A tyrosine sits beside a histidine on a strand near the end of our target, a DUF190 domain-containing protein from Porphyromonas. Around them lie neighboring strands, a helical stretch and a long loop. Our binder is a nanobody, and we number both chains sequentially, without an antibody numbering scheme.

Here is the target: MYRVNVSLFIKAQEYQLLDKFLRTTLVPQLRGDEGVAQVDLLEVMAQAPVVEMAQPMDDMVLALLISLEQEQDVEHYLSEVLGERLELLGKTFGERVLYHVTPMRQIAL

And here is the starting nanobody: EVQLVESGGGLVQAGGSLRLSCAASGSLFKLNPVGWYRQAPGKQRVVVASISPQGRTKYSNSVKGRFTISRDNAKNTVYLQMNSLKPEDTAVYYCWLGYFLGSAYWGQGTQVTVSS

Backbone model:
């Protein structure tokens, strides 16, 4: 299992609009993408300043976790698919939402 | 792994210009914010400029109007055009690529020296 995390940085006052966009538009598209096994949305319960260009401590940080079954799907997803999905997010919210993308390998325990 | 390779540093007289480049490997460059920090001798690293995947720029007040950041996602490269250089711009300039929850990949740095 491989995970692509999209860290989302947004002010709490924008959360309801983002939540609606994720539910109605972005998450359905991600779930329909080839090779995607699961999509989860997590709220980071405690946060420190992440990047000096990020908002202060009263901002929310979310993790949009996209699970891929195959390692070879990860590179294709990053290079050919995810950018278009995040472009729509960026057009909708502009500077109100910042994001970082982090691919990860699940380590079996 | 992500590799960040900086170039374009050097010695320049006050009032001069330099263009820094940073080339990144892999597919994460075009998906993440990228930018420049600098560190003067005996001081902490401070932000210079950043640019989002969509092309939105931010600058520190000390460089605004003199420096221009840009990115070329096809070449996985970020640039810093530095004009009207001052002795206080003397520092090691570090390229960075945003990562997870405020962590970043960092380049090794390139020295910029501005003489009077």
């Amino acid at each position: 299992m491989y995970r692509v995390n999209v860290s989302l940085f947004i002010k709490a006052q924008e959360y309801q609009l983002l939540d609606k966009f994720l539910r109605t538009t972005l998450v359905p598209q991600l779930r329909g993408d080839e090779g995607v096994a699961q999509v989860d949305l997590l709220e980071v319960m405690a946060q420190a300043p992440v990047v000096e260009m990020a908002q202060p401590m009263d901002d929310m940080v979310l993790a949009l976790l996209i699970s891929l079954e195959q390692e070879q799907d990860v590179e294709h997803y990053l290079s050919e698919v995810l950018g278009e999905r995040l472009e729509l997010l960026g057009k909708t919210f502009g500077e109100r939402v910042l994001y970082h993308v982090t691919p990860m390998r699940q380590i079996a325990l | 792994e992500v590799q960040l390779v900086e170039s374009g540093g050097g010695l320049v007289q006050a009032g001069g210009s330099l263009r820094l480049s940073c080339a990144a490997s892999g597919s994460l460059f075009k998906l993440n914010p990228v930018g420049w920090y600098r560190q003067a001798p005996g001081k902490q690293r401070v932000v210079v400029a950043s640019i989002s995947p969509q092309g939105r720029t931010k600058y520190s007040n000390s460089v605004k109007g003199r420096f221009t950041i840009s990115r070329d996602n096809a070449k996985n490269t970020v640039y810093l055009q530095m004009n009207s250089l001052k002795p206080e711009d003397t520092a090691v300039y570090y390229c960075w690529l945003g990562y997870f929850l405020g962590s970043a990949y960092w380049g090794q740095g390139t020295q910029v020296t501005v003489s009077s």

Everything here is computed, not measured: a model predicts each structure and judges each variant's interface. Substitutions are always in the binder, and each step modifies the best design so far.

We begin with N32→F in CDR1. The starting design has no reliable placement on the target, so we cannot say what the asparagine touches. The N32→F variant shows poorer predicted binding. It cannot be placed either, leaving no contacts to explain the drop, and we keep the start.

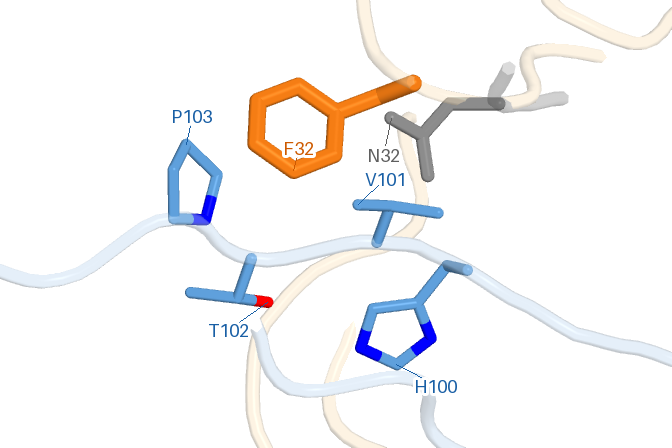
N32→F near target H100, V101, T102 and P103, with the old side chain gray, the new one orange and target residues blue. Only one of the repeated predictions is pictured each time, with dashes for its possible hydrogen bonds; the description keeps to bonds found in a majority of the models.

Next is S50→Y in CDR2, where the serine's partners are likewise unknown. My guess from the prediction is that S50→Y leaves binding about unchanged. The added ring does not settle the pose, and we leave it behind.

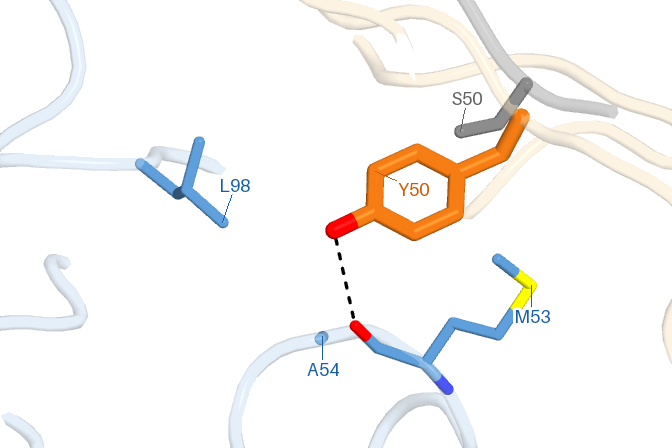
S50→Y near target M53, A54 and L98.

Now we try L28→N/P33→L/F100→W, two substitutions in CDR1 and one in CDR3, again without known contacts. In the model, this variant looks like a worse binder than the start. Its position remains uncertain, and we cannot separate the three effects. None is kept.

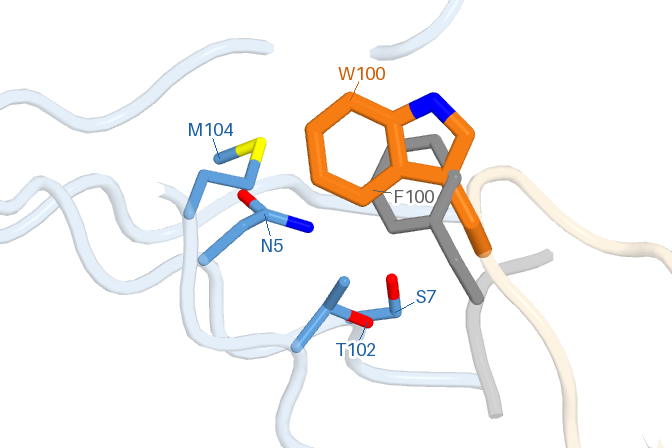
F100→W near target N5, S7, T102 and M104.

L28→G/F100→D removes hydrophobic side chains from the same two loops, both still unplaced. The variant shows poorer computed binding. Perhaps it has less nonpolar surface to bury, but without a dependable pose that is speculation. We stay with the start.

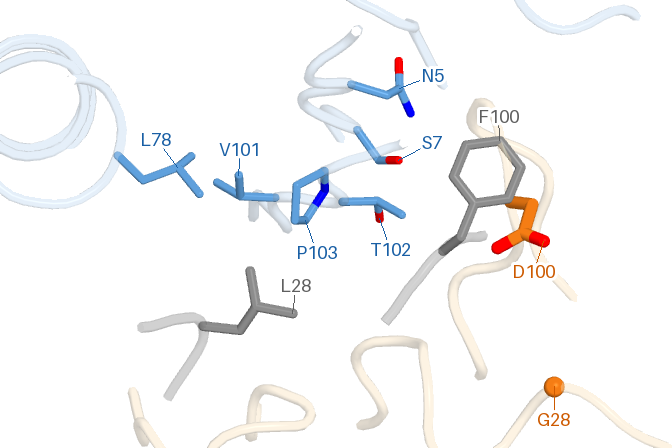
F100→D and L28→G near target N5, S7, L78, V101, T102 and P103.

L28→Y/P53→Y puts tyrosines into CDR1 and CDR2, replacing residues with no established partners. My guess, following the model, is that the pair weakens binding. No trustworthy arrangement emerges to tell us why, so the start stands.

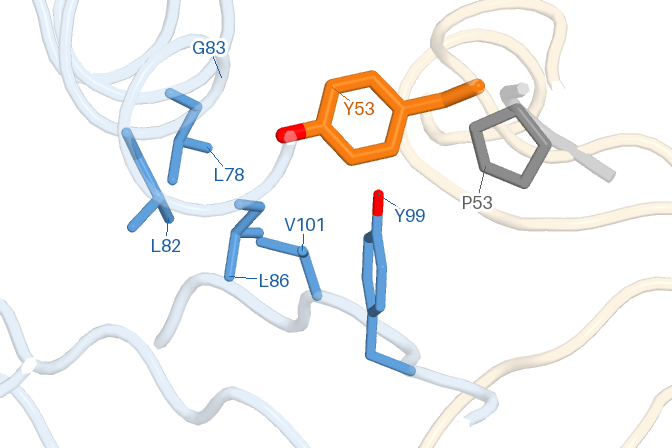
P53→Y near target L78, L82, G83, L86, Y99 and V101.

We turn to S52→W, at another CDR2 serine whose contacts are unknown. The S52→W variant looks like a far better binder than the start in the prediction, and now we have a pose to read. The tryptophan lies against target F9, L98, Y99 and H100 on the strands, and A54, Q55 and P56 in the loop. Its broad ring probably anchors the nanobody by covering hydrophobic surface that serine cannot reach. This becomes the best design so far.

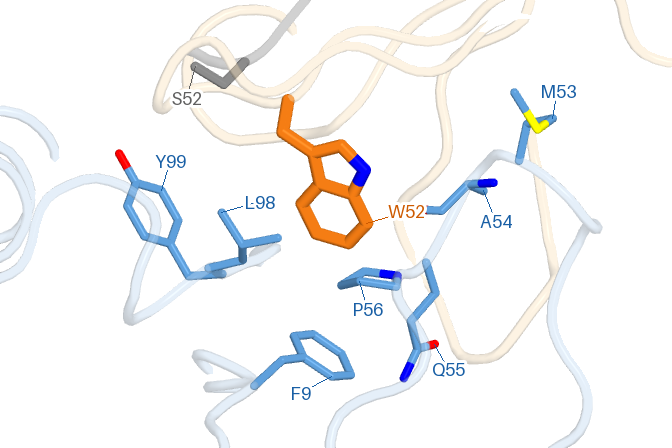
S52→W near target F9, M53, A54, Q55, P56, L98 and Y99.

The next step is Q54→L/L101→H. In CDR2, Q54 hydrogen-bonds to the backbone of target V97 and rests against target L98 and Y99. In CDR3, L101 only grazes target P49 and H100. The variant shows better predicted binding. The leucine at 54 gives up the hydrogen bond, keeps target Y99 and reaches L89 and G90 on the helix, while the histidine finds no consistent partner. Nonpolar contact between helix and strand is a plausible reason, though neither substitution is tested alone. We carry both forward.

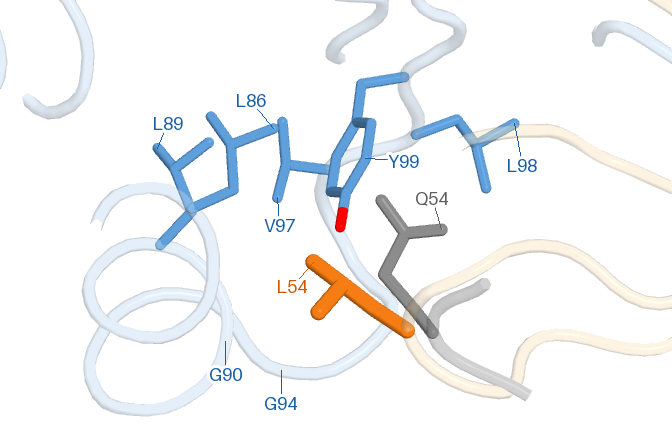
Q54→L near target L86, L89, G90, G94, V97, L98 and Y99.

P53→L/L54→M/K58→L stays within CDR2. Binder P53 touches target Y99, L54 meets target L89, G90 and Y99, and K58 has no regular partner. Going by the model, my guess is that the trio greatly weakens binding. The leucine at 53 still meets target Y99, the methionine trades target L89 for G94, and the leucine at 58 brushes target A54 and Q55. Binder Y99 gains contact with target T102, but in CDR1, S27 loses target L78 and K30 loses its hydrogen bond to the target S79 backbone. Those distant changes suggest that the whole binder shifts. We discard all three.

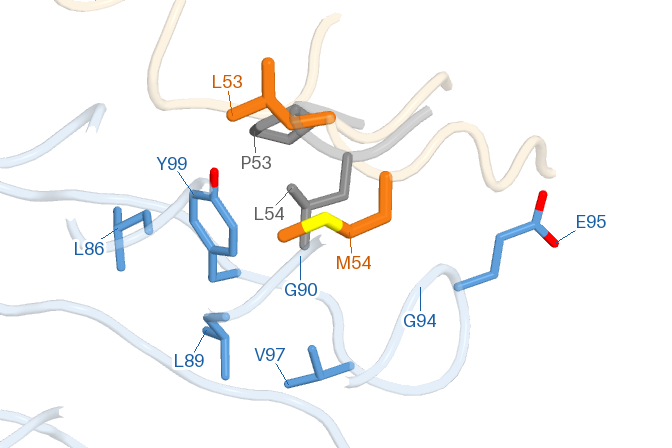
L54→M and P53→L near target L86, L89, G90, G94, E95, V97 and Y99.

Now consider L31→F/W52→S/L54→N. In CDR1, L31 sits against target L78 and V101. Binder W52 currently covers target F9, L98 and Y99, and L54 spans target L89, G90 and Y99. Computationally, this looks like a far worse binder than the best design so far, and its placement becomes unreliable. Losing the tryptophan that first settled the pose is a likely contributor, although the other substitutions may matter too. Nothing is kept.

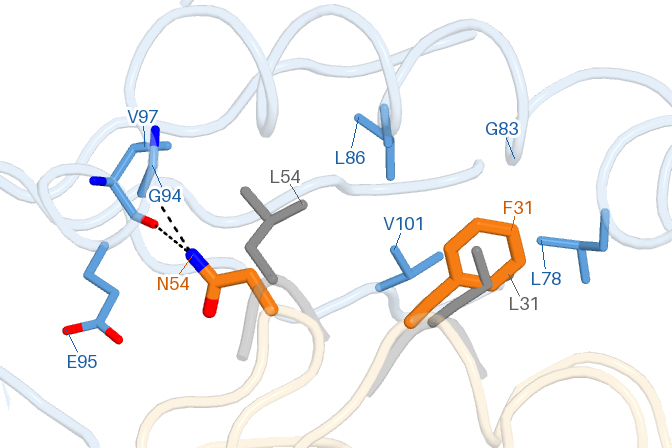
L31→F and L54→N near target L78, G83, L86, G94, E95, V97 and V101.

Then comes L31→F alone, replacing the leucine that touches target L78 and V101. The L31→F variant shows poorer predicted binding. The ring keeps both partners and adds target L82, G83 and L86, and its backbone hydrogen-bonds to that of target V101. Yet the neighbors pay: binder S27 loses contact with target S79, K30 loses its hydrogen bond there, and N32 no longer rests on target V101. The larger side chain seems to gain its contacts by displacing the rest of CDR1. Leucine stays.

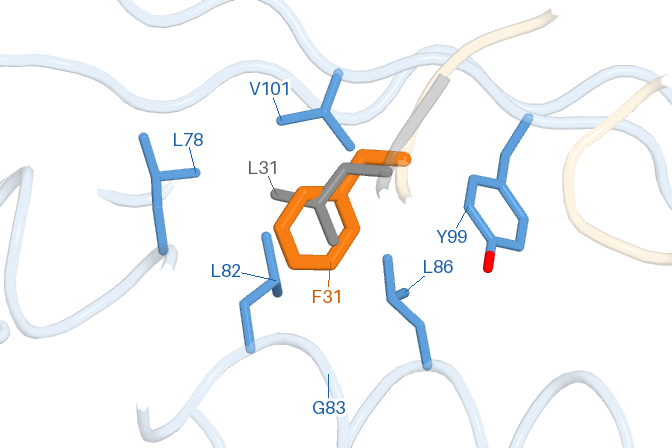
L31→F near target L78, L82, G83, L86, Y99 and V101.

L31→W/P33→Q/P53→W changes that leucine again, along with two prolines, P33 against target H100 and P53 against target Y99. My guess from the computed result is that this greatly weakens binding. The model can no longer place the nanobody with confidence. Two bulky rings may crowd the interface, and removing prolines may loosen the loops, but we cannot tell which matters. We drop the set.

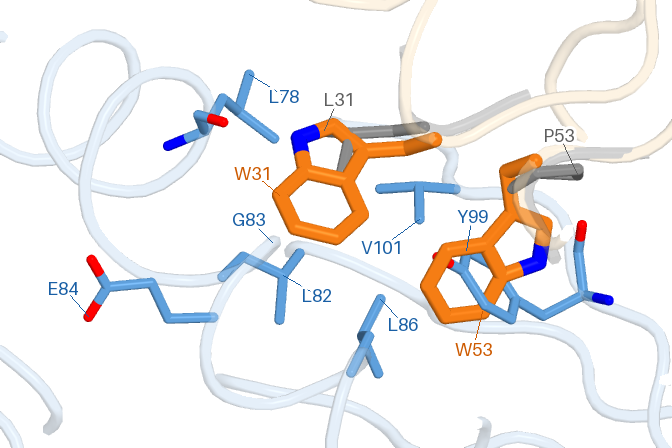
L31→W and P53→W, laid onto the earlier design's pose, near target L78, L82, G83, E84, L86, Y99 and V101.

Next we have L31→F/W52→S/S103→L. The leucine touches target L78 and V101, the tryptophan touches target F9, L98 and Y99, and S103 in CDR3 makes no lasting contact. In the model, this looks like a far worse binder than the best design so far, with no dependable pose. Since L31→F alone retains a pose, and both variants with W52→S lose it, suspicion again falls on removing the tryptophan. These substitutions go no further.

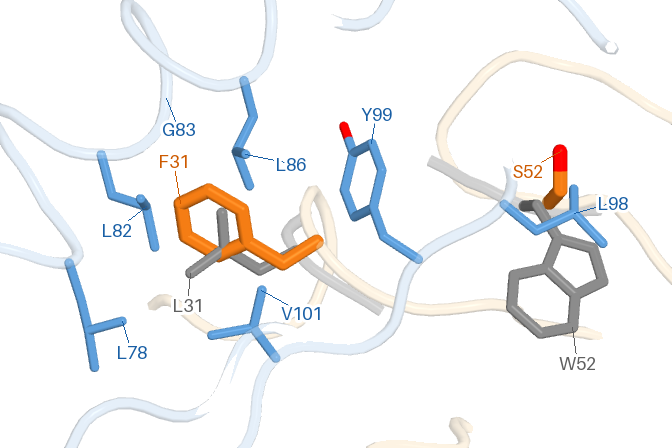
L31→F and W52→S near target L78, L82, G83, L86, L98, Y99 and V101.

N32→G/L54→F/F100→S involves all three CDRs. Binder N32 lies against target H100 and V101 and hydrogen-bonds to the V101 backbone. L54 meets target L89, G90 and Y99, and F100 rests on target T102. The variant shows much poorer predicted binding. Glycine and serine only skim the strand, while the phenylalanine at 54 exchanges target L89 for E87. Binder L31 gains a backbone hydrogen bond to target V101 and binder H101 reaches target F9, but K30 loses its bond to target S79 and P33 leaves target H100. Thinner coverage of the strand may explain much of the loss. We keep none of them.

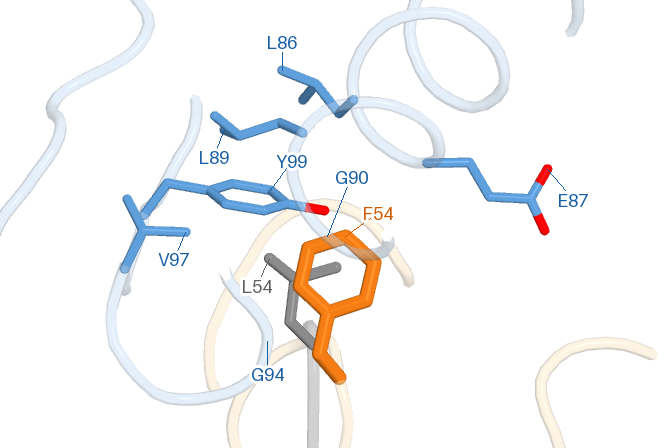
L54→F near target L86, E87, L89, G90, G94, V97 and Y99.

In N32→I/L54→Q/Y99→N, the first two residues start with those same contacts, and binder Y99, in CDR3, makes a backbone hydrogen bond to target T102. My model-based guess is that the combination greatly weakens binding. Isoleucine and asparagine barely reach the strand, and both original hydrogen bonds disappear. The glutamine bonds to the target V97 backbone again but leaves the helix. New contacts appear, from binder L31 to the target V101 backbone, Y37 to target M53 and F100 to target H100, yet they apparently cannot replace the lost grip. This set is also dropped.

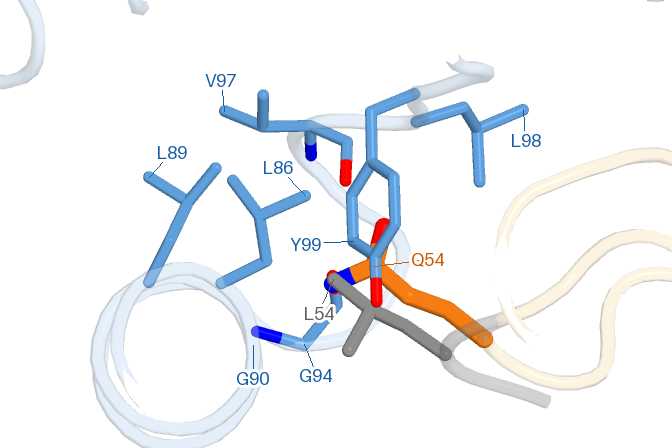
L54→Q near target L86, L89, G90, G94, V97, L98 and Y99.

G98→E/F100→W/S103→Q is confined to CDR3. Binder G98 just brushes target H100, F100 sits on target T102, and S103 has no steady partner. The variant looks like a better binder than the best design so far, according to the prediction. The glutamate touches target V51, the tryptophan spans target T102 and M104, and the glutamine stays unengaged. Binder H101, though unchanged, now lies against target F9 and H100 and hydrogen-bonds to the latter. A better-seated CDR3 is the likely reason, with no single substitution proven responsible. All three go forward.

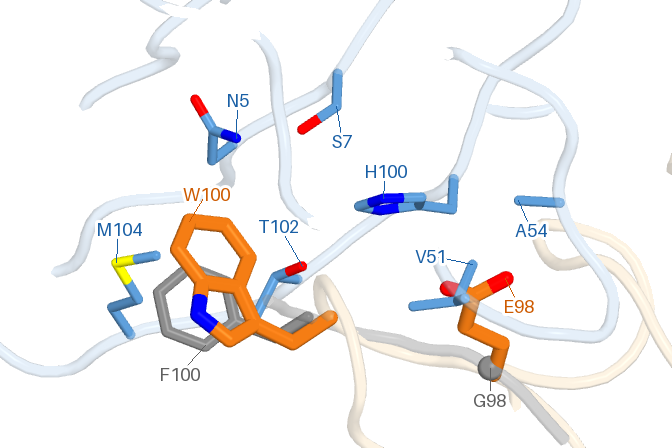
F100→W and G98→E near target N5, S7, V51, A54, H100, T102 and M104.

H101→Y replaces that histidine, with its contact to target F9 and hydrogen bond to target H100. The H101→Y variant shows essentially unchanged predicted binding. Tyrosine still touches both, adds target P49 and V61, and hydrogen-bonds to target S7 instead. Binder W52 gains target Q55, while W100 loses target M104. The gains and losses seem to cancel, and we retain histidine.

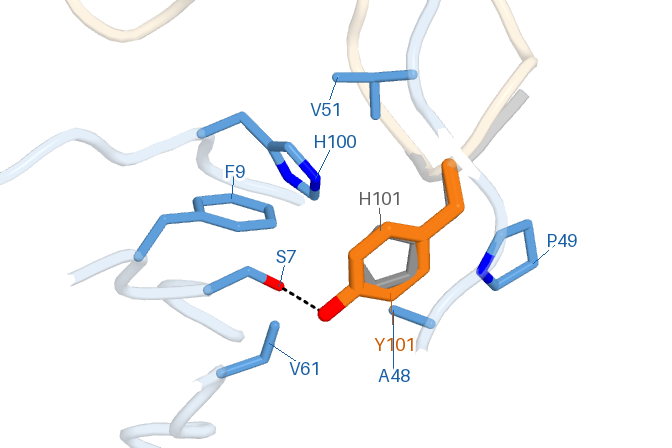
H101→Y near target S7, F9, A48, P49, V51, V61 and H100.

E98→L replaces the glutamate resting against target V51. My guess from the model is that E98→L leaves binding about where it is. Leucine touches target H100 instead, and binder S50 loses contact with target M53. This suggests that the negative charge is not essential here. Glutamate stays.

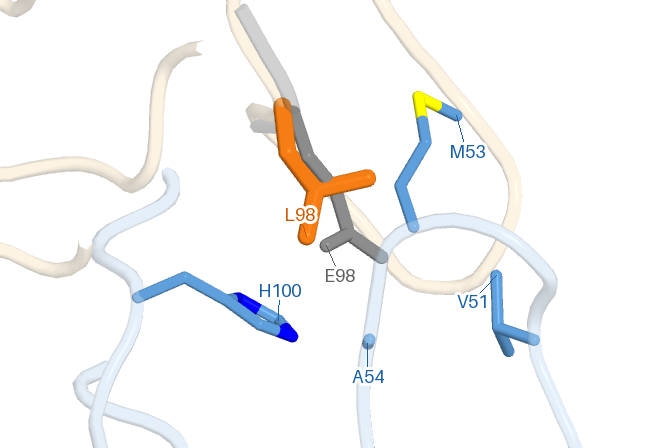
E98→L near target V51, M53, A54 and H100.

Now take E98→I/W100→F/H101→L. Binder E98 touches target V51, W100 covers target T102 and M104, and H101 engages target F9 and H100. This variant looks like a far worse binder than the best design so far in the calculation. Isoleucine only grazes target H100, phenylalanine keeps T102 without M104, and leucine moves to target V51, giving up F9 and the hydrogen bond. CDR3 probably loses too much of its hold on the strands at once, and we reject the set.

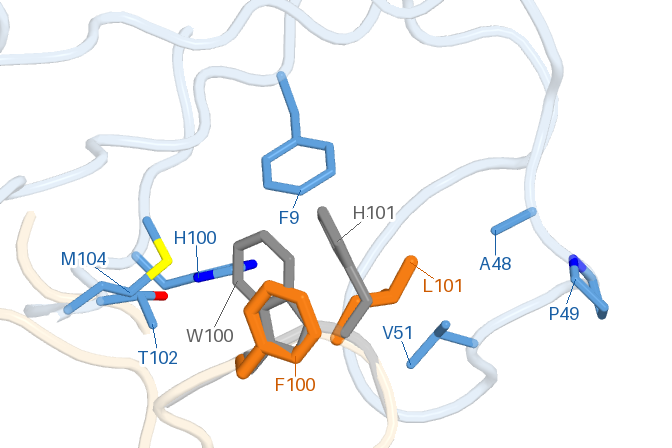
H101→L and W100→F near target F9, A48, P49, V51, H100, T102 and M104.

The overall best design therefore carries S52→W/Q54→L/G98→E/F100→W/L101→H/S103→Q. It has a confidently modelled interface and is predicted to bind far better than the start.

Here is its sequence: EVQLVESGGGLVQAGGSLRLSCAASGSLFKLNPVGWYRQAPGKQRVVVASIWPLGRTKYSNSVKGRFTISRDNAKNTVYLQMNSLKPEDTAVYYCWLEYWHGQAYWGQGTQVTVSS

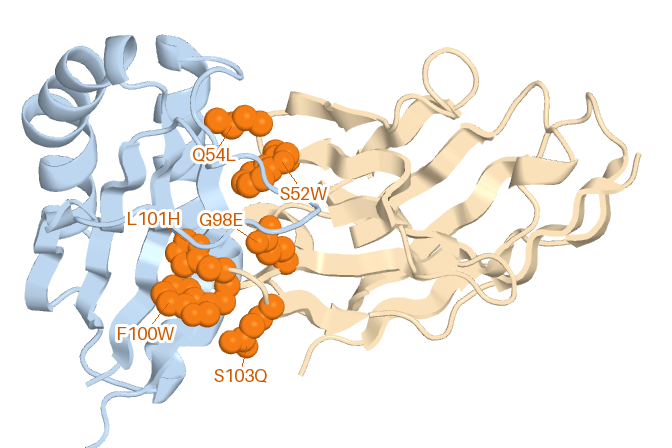
The whole final complex, with the target pale blue, the binder pale orange and side chains that differ from the start as orange spheres.

So what does this target want? The predictions favor a binder that covers the target strand from L98 to M104 and reaches the helix and loop beside it. The clearest preference is tryptophan at binder 52, over target L98 and Y99. Beside it, the favored design has proline at 53 and leucine at 54, which bridges target Y99 to L89 and G90, though these two are only tested in combinations.

In CDR1, the predictions favor leucine over phenylalanine at 31, against target L78, L82 and V101. That leaves room for binder S27, K30 and N32 to hydrogen-bond to target E75 and the backbones of S79 and V101, respectively. In CDR3, they favor keeping the backbone bond from binder Y99 to target T102, a large aromatic at 100 over target T102 and M104, and a ring capable of hydrogen bonding at 101, either histidine or tyrosine. Position 98 accepts glutamate or leucine. Binder Y37, V47, S50 and W96 complete the interface around target M53.

The predictions argue against shrinking 52, enlarging 31, and combinations that remove the prolines or strip hydrogen bonds from the target strand. An added contact appears to help only when its neighbors can keep theirs.